# Designing a minibinder for a YbjN domain-containing protein

Target, a YbjN domain-containing protein from Acidimicrobiaceae: MSRSQLGDVVAAYLVNRPWGVQQVADATYAIEVHGEHGQWQSYLTVREDEQQVLVHAILPFRIPFDRRAEVALYLTRANYGLVIGNFEFDLDDGEVRFKTAIDVEGAALTEALVDHLVIAGAVTTDRYLPGIHAVVEGATAREAIAVVEGEQGQEL

Starting binder: SREKYILRLLPFKQNGQLVVLGIDIEQNAMYVVRIPKEKVPPGMSDDEILALGADKIDEMKAQ

Structure prediction before any mutation:
């Protein structure tokens, strides 16, 4: 009669790290995140039956229709080098979000694993946010990615 | 100041910069800030780095 309780691990994680979180549904918590380049809500979702934990950082603006193709190219370039997580882009409504997720079927979830999902999402979303703005304002995806990832490669 | 935040120095750098995570206890919000390498002279303690992070969060909130 042993069962995994992902919800219990997430709840313990949130208590042990006093995050400013709001439970917004049975299995979903909202985290307000302030990066250097913008702010957004991240949603931590427990899918108990599927044995999955997801974190979505959802940008608080929609990409204008006429810039969506170039933003899609930018996000494609950004995703290629990512180790953990990926950008998702709804081309129909202009929503951009960053997803980190883990499937723990056959294993155990730990607070450290939940922490890694939350932090990777926050840090990566903030890093690439200025390139999204630049492309919306008219830069090419190639120009925007070079600026964002060039900062990573320069020791200044 | 520092007592307003629960601060953590992350074990990795981003673009050669140290990354500090701050939880604003009163507003229930997470802040992610970066400390440039040139502001961290050799021998600076983690506590001193976290204080720089708290100062930066205070600056962001004052905008």
């Amino acid at each position: 009669m042993s069962r995994s309780q992902l919800g219990d691990v997430v709840a313990a994680y949130l208590v042990n790290r006093p995050w400013g979180v709001q439970q917004v549904a049975d299995a979903t918590y909202a985290i307000e995140v302030h990066g250097e380049h913008g702010q957004w809500q991240s949603y931590l979702t427990v899918r108990e039956d599927e044995q999955q934990v997801l974190v979505h950082a959802i940008l608080p603006f929609r990409i204008p229709f006429d810039r969506r193709a170039e933003v899609a190219l930018y996000l494609t370039r950004a995703n290629y080098g990512l180790v953990i997580g990926n950008f998702e882009f709804d081309l129909d409504d202009g929503e951009v979000r960053f997803k980190t997720a883990i499937d723990v079927e056959g294993a155990a979830l730990t607070e450290a694993l939940v922490d890694h999902l939350v932090i990777a999402g926050a840090v990566t979303t903030d890093r690439y946010l200025p390139g999204i703005h630049a492309v919306v304002e008219g830069a090419t995806a190639r120009e925007a990615i070079a600026v964002v990832e060039g900062e990573q490669g320069q020791e200044l | 100041s520092r007592e307003k935040y629960i601060l953590r120095l992350l074990p990795f750098k981003q673009n050669g910069q140290l990354v500090v995570l701050g939880i604003d206890i009163e507003q229930n919000a997470m802040y992610v800030v970066r400390i440039p390498k040139e502001k961290v002279p050799p021998g600076m303690s983690d506590d001193e780095i976290l204080a720089l992070g708290a100062d930066k969060i205070d600056e962001m909130k004052a905008q």

All structures and outcomes here are computed predictions, and none has been checked by experiment.

## N15→Y + M30→Y + R34→Y

According to the prediction, N15→Y + M30→Y + R34→Y makes the binder much worse at holding the target. In the starting binder, M30 on strand 3 lies against target W19, I31 and V33, R34 forms a salt bridge with target D126, and loop residue N15 only grazes the surface. Tyrosine may be too bulky at one of these sites, but the variant cannot be placed reliably, so the cause stays open. The starting design remains the current lead.

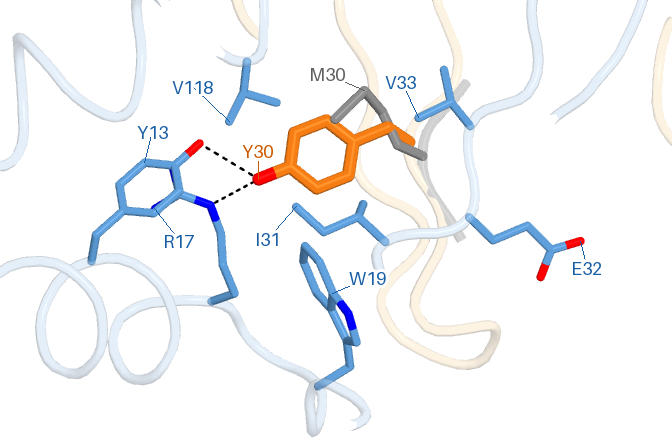
M30→Y near target W19, I31 and V33, with the old side chain gray, the new one orange and target residues blue. The close-ups each come from a single predicted structure, whose polar contacts are dashed; the text goes by what most predictions agree on, which may be fewer bonds.

## Q14→S + R34→H + M60→S

For the Q14→S + R34→H + M60→S variant, predicted binding deteriorates. The binder's loop residue Q14 hydrogen-bonds to the backbone of target V123 and rests on R127, while its helix residue M60 makes only marginal contact. All three new side chains are shorter and might fail to reach the target, though there is no dependable model to confirm this.

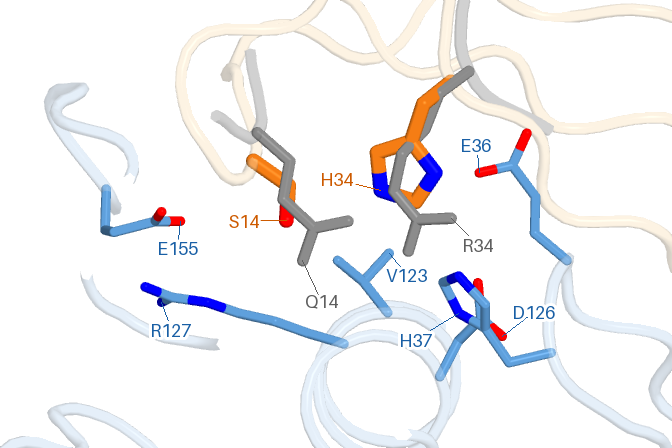
R34→H and Q14→S near target E36, V123, D126 and R127.

## R34→N

With the current lead as the baseline, R34→N keeps predicted affinity about level. Asparagine gives up the salt bridge to target D126 but retains the packing and backbone hydrogen bond with target E36. Elsewhere, binder Q27 gains a hydrogen bond to target H34, and binder K56 settles against E36. The salt bridge therefore seems dispensable, or at least easily offset. The replacement is not kept.

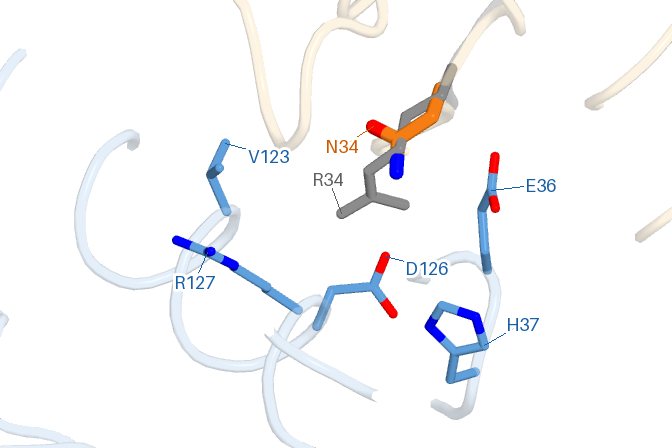
R34→N near target E36 and D126.

## R8→Q

The prediction is that R8→Q makes the binder worse at holding the target. R8, on binder strand 1, forms a salt bridge with target D115 while sitting close to the positive target R17. Neutral glutamine would remove both the attraction and the repulsion. No reliable complex emerges, but the result suggests that the attraction matters more.

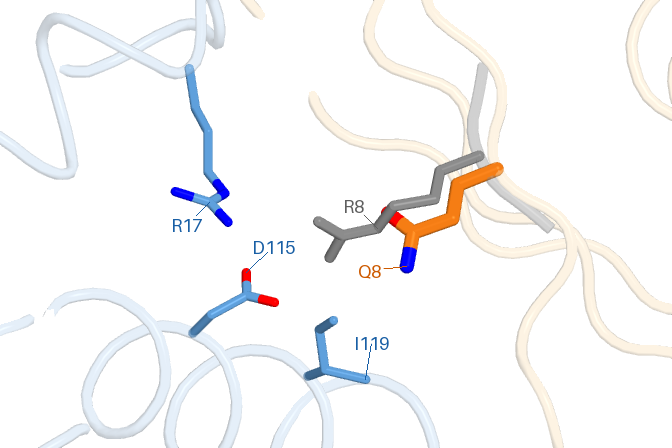
R8→Q near target R17, D115 and I119.

## I23→W

For the I23→W variant, binding is expected to improve. On binder strand 2, isoleucine contacts only target W19. The larger indole spreads across P18, W19 and G20 of that target loop and hydrogen-bonds to the P18 backbone. Binder Q27 also gains a hydrogen bond to target H34, and binder V32 meets target D126. Fuller coverage of the loop is a likely reason for the gain, and this variant becomes the current lead.

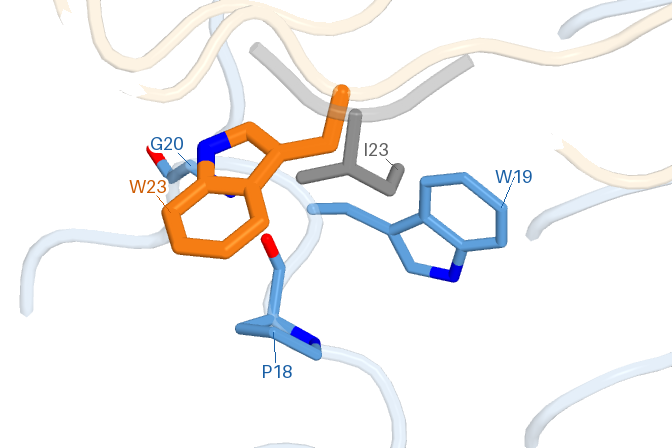
I23→W near target P18, W19 and G20.

## W23→Y + M30→N + V33→F

Relative to the current lead, W23→Y + M30→N + V33→F raises predicted affinity. Binder Y23 covers the same loop as tryptophan, without the hydrogen bond. Binder N30 trades methionine's packing against target I31 and V33 for hydrogen bonds to the backbones of target G20 and E32. It still touches target W19, and its main chain still pairs with target E32 and H34. A short amide plausibly suits this spot because it can satisfy exposed backbone groups.

Binder F33 now rests on target E36, and binder N28 gains a hydrogen bond to the backbone of target V21, although binder N15 and Q27 lose theirs to the target. No single replacement can take the credit. All three pass into the current lead.

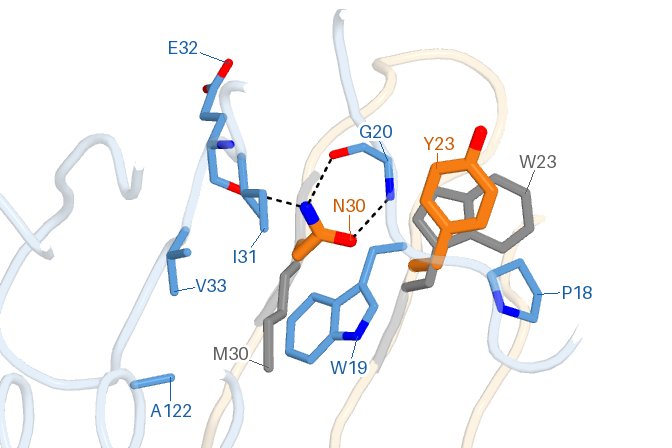
M30→N and W23→Y near target P18, W19, G20 and E32.

## R8→E

According to the prediction, R8→E weakens the binder's hold on the target. Glutamate forms a salt bridge with target R17, turning a repulsion into an attraction. However, the bridge to target D115 goes, as does the hydrogen bond from binder N28 to target V21. Salt bridges are apparently not interchangeable here, and D115 seems the more valuable partner.

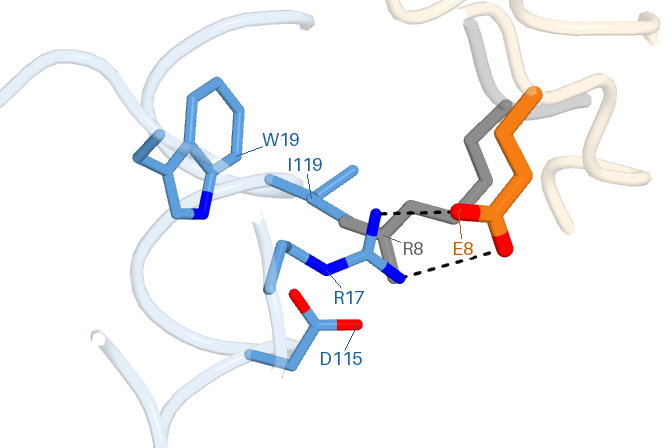
R8→E near target R17 and D115.

## R8→M + L18→P + A51→D

For the R8→M + L18→P + A51→D variant, modelled binding deteriorates. Methionine lies against target R17 and P18 but offers no charge to D115, and binder K56 loses its salt bridge with target E36. Binder positions 18 and 51 have no consistent target contact before or after, although proline could disturb strand 2. Either the lost charge pairs or a strained fold might be responsible.

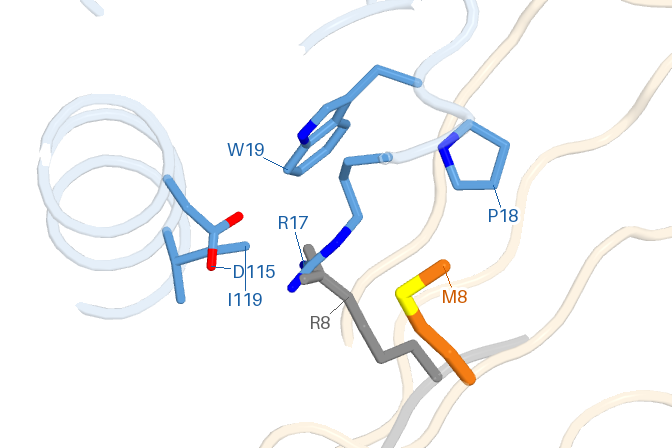
R8→M near target R17, P18 and D115.

## Y31→S

With the current lead as the baseline, Y31→S lowers predicted affinity. The tyrosine on binder strand 3 lies against target H34, which serine can scarcely reach. With no other contacts changing, the loss of ring-against-ring packing is the simplest explanation.

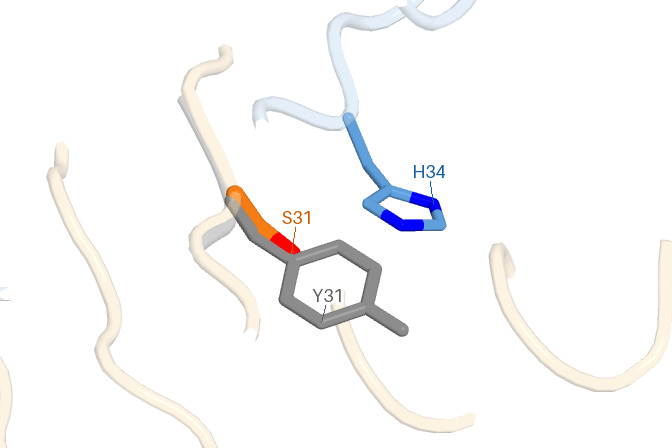
Y31→S near target H34.

## I6→Q + Q14→E + N30→F

In the prediction, I6→Q + Q14→E + N30→F leaves the binder far worse at holding the target. Binder Q6, on strand 1, largely loses isoleucine's contact with target P18. Binder position 14, which has no regular partner in the current lead, gains a salt bridge to target R127.

Binder F30 contacts target W19, I31, V33 and A122 and keeps the main-chain pairing, but it cannot make asparagine's side-chain hydrogen bonds. Its neighbours suffer too: N28 lets go of target V21, and A29 of target E32. These losses may outweigh the added hydrophobic contact, though the three replacements cannot be separated.

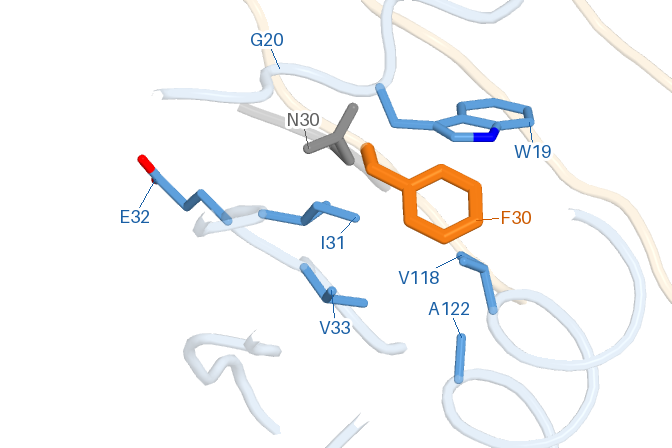
N30→F near target W19, I31, V33 and A122.

## A29→K

For the A29→K variant, binding is predicted to deteriorate. Alanine on binder strand 3 sits against target E32. Lysine touches both E32 and H34 of the target, yet forms no salt bridge with the glutamate. Binder F12 and Q14 also gain packing, so the contacts do not explain the decline.

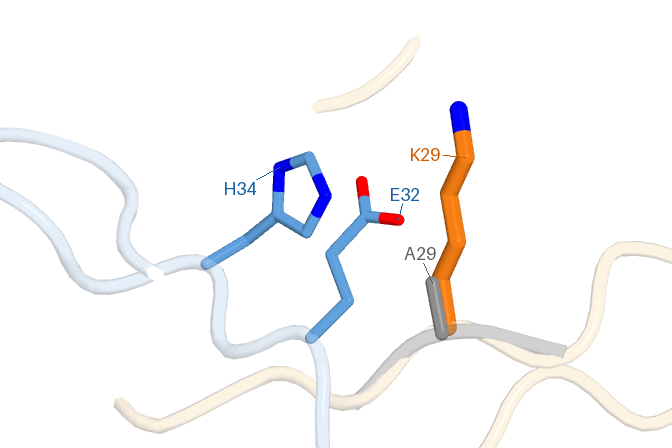
A29→K near target E32 and H34.

## F12→H

Compared with the current lead, F12→H keeps computed affinity near baseline. The phenylalanine, in a binder loop, touches target I119, whereas histidine finds no lasting partner. This hydrophobic contact seems to contribute little, and the current lead keeps F12.

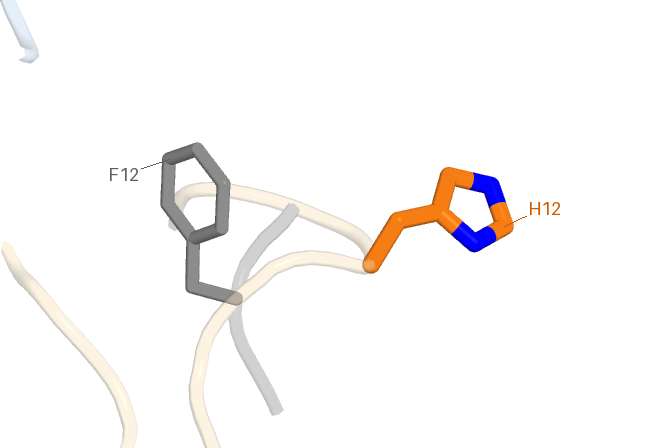
F12→H, with the old binder laid onto the new pose and no target residue close enough to draw.

## P42→E

According to the prediction, P42→E makes the binder better at holding the target. Neither residue at this binder loop position has a stable contact with the target, so direct interactions do not explain the gain. Elsewhere, binder F12 and V19 come to rest on target V123, and binder R34 approaches the like-charged target R127. An indirect effect through loop shape or overall charge is possible. This variant becomes the current lead.

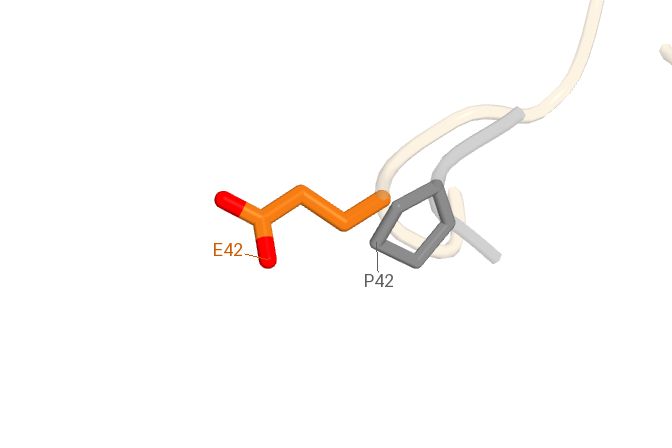
P42→E, with no target residue close enough to draw.

## R8→E + A29→L + N30→F

For the R8→E + A29→L + N30→F variant, predicted binding deteriorates sharply. Binder E8 pairs with target R17 in place of D115, and binder L29 extends to target H34. Binder F30 gains hydrophobic contact but loses the side-chain hydrogen bonds and the main-chain pairing with target E32. Binder Y23 and N28 also loosen their grip on target G20 and V21, respectively. Any of these changes could contribute.

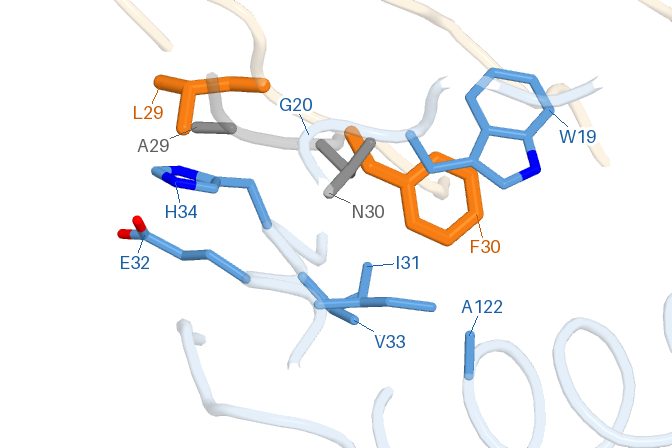
N30→F and A29→L near target W19, E32, V33 and H34.

## R8→E in the presence of E42

With the current lead as the baseline, R8→E alone greatly lowers predicted affinity. The salt bridge again moves from target D115 to R17, and binder A29 loses contact with target E32. Because this replacement is enough for a large drop, the previous variant tells us little about binder L29 or F30 individually.

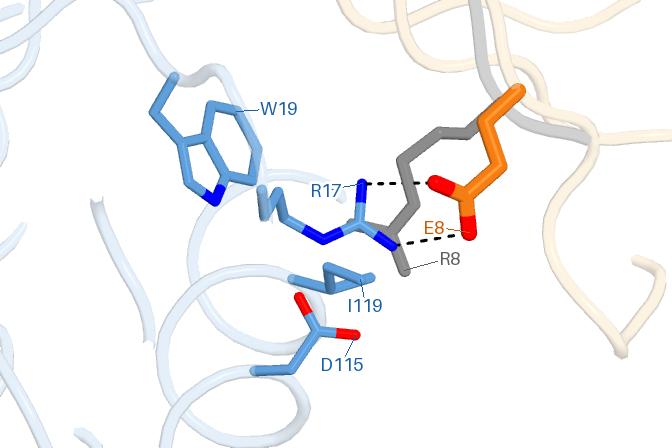
R8→E near target R17, W19, D115 and I119.

## R8→E + N30→L + G53→L

The prediction is that R8→E + N30→L + G53→L makes the binder much worse at holding the target. Binder L30 restores methionine-like packing against target I31 and V33 at the cost of asparagine's side-chain hydrogen bonds. L53, in the binder's helix, just brushes target L156. New contacts appear near the target's C terminus, but binder L10 leaves target I119. Since E8 again gives up target D115, that replacement alone could account for the result.

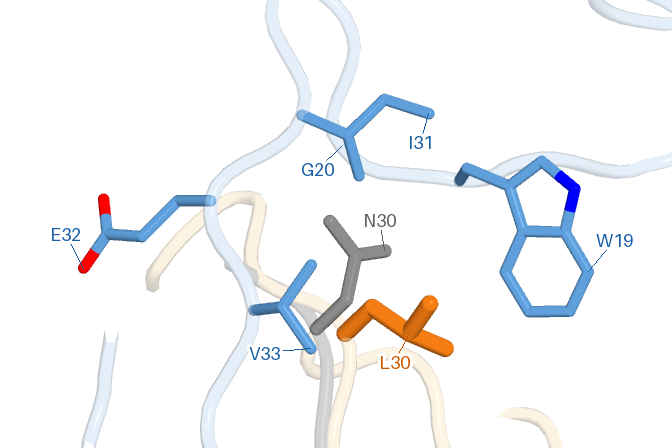
N30→L near target W19, I31 and V33.

## Y31→L

For the Y31→L variant, binding is expected to deteriorate greatly. Leucine still touches target H34, so contact alone is evidently insufficient. The surroundings shift: binder V32 and R34 gain polar contacts with target E36, while binder V19 loses target V123 and binder N28 loses its hydrogen bond to target V21. Together with the serine result, this suggests that a flat aromatic ring suits the histidine better than a small or branched side chain.

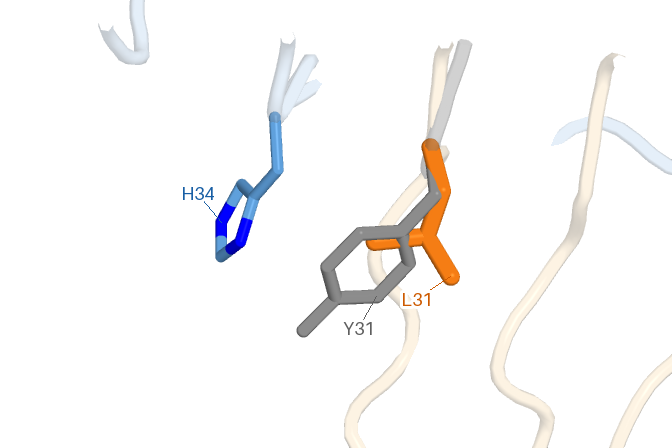
Y31→L near target H34.

## F12→M + Q14→L + Y23→R

Against the current lead, F12→M + Q14→L + Y23→R leaves predicted affinity about the same. Binder M12 only skims target V123, but binder L14 takes up contact there. Binder R23 keeps target G20 while giving up P18 and W19, and binder V19 and R34 lose some packing. Gains and losses may cancel, or these positions may be fairly tolerant. The variant is not carried forward.

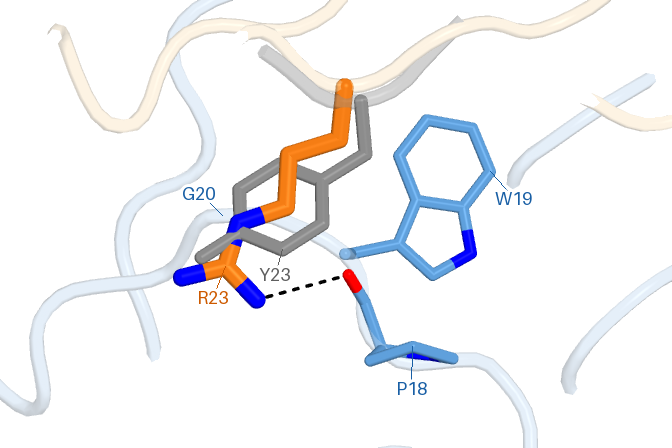
Y23→R near target P18, W19 and G20.

## The final design

The best design overall carries I23→Y + M30→N + V33→F + P42→E. It is predicted to bind far better than the starting binder, and its interface is modelled with confidence.

Final binder: SREKYILRLLPFKQNGQLVVLGYDIEQNANYVFRIPKEKVPEGMSDDEILALGADKIDEMKAQ

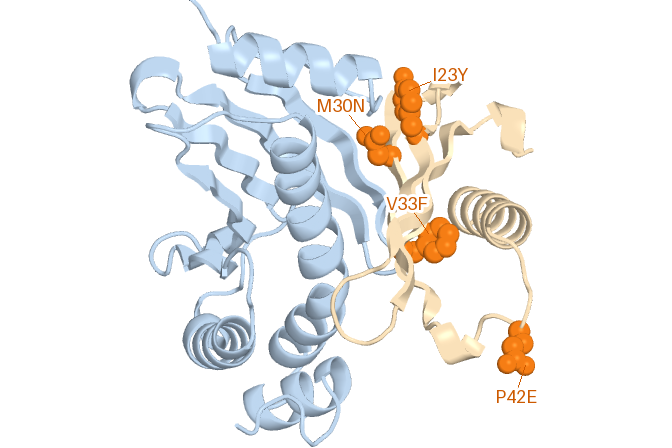
The whole final complex, with the target pale blue, the binder pale orange and side chains that differ from the start as orange spheres.

## What this target wants from a binder

The predictions favor a binder whose strand 3 pairs with the target strand at E32 and H34, through the main chain of binder positions 30 and 32. Along that strand they prefer alanine to lysine at 29, and tyrosine to serine or leucine at 31. Asparagine at 30, hydrogen-bonding to the target backbone, belongs to the favored combination. Every variant introducing an aromatic residue or leucine there fares much worse, although position 30 is never changed alone.

On strand 1, the predictions favor arginine at binder position 8 to pair with target D115, despite the nearby target R17. Neutralizing or reversing that charge is best avoided.

At binder position 23, tryptophan is favored over isoleucine for covering target P18 to G20. Tyrosine covers the same loop, and arginine is tolerated in one combination. Binder L10, V19 and L21 supply hydrophobic contact with target W19, I119 and V123, though none is varied, while binder F33 and K56 meet target E36.

Binder positions 12 and 34 appear more forgiving. Away from the interface, the predictions favor glutamate over proline at binder position 42, so residues that do not touch the target also deserve attention.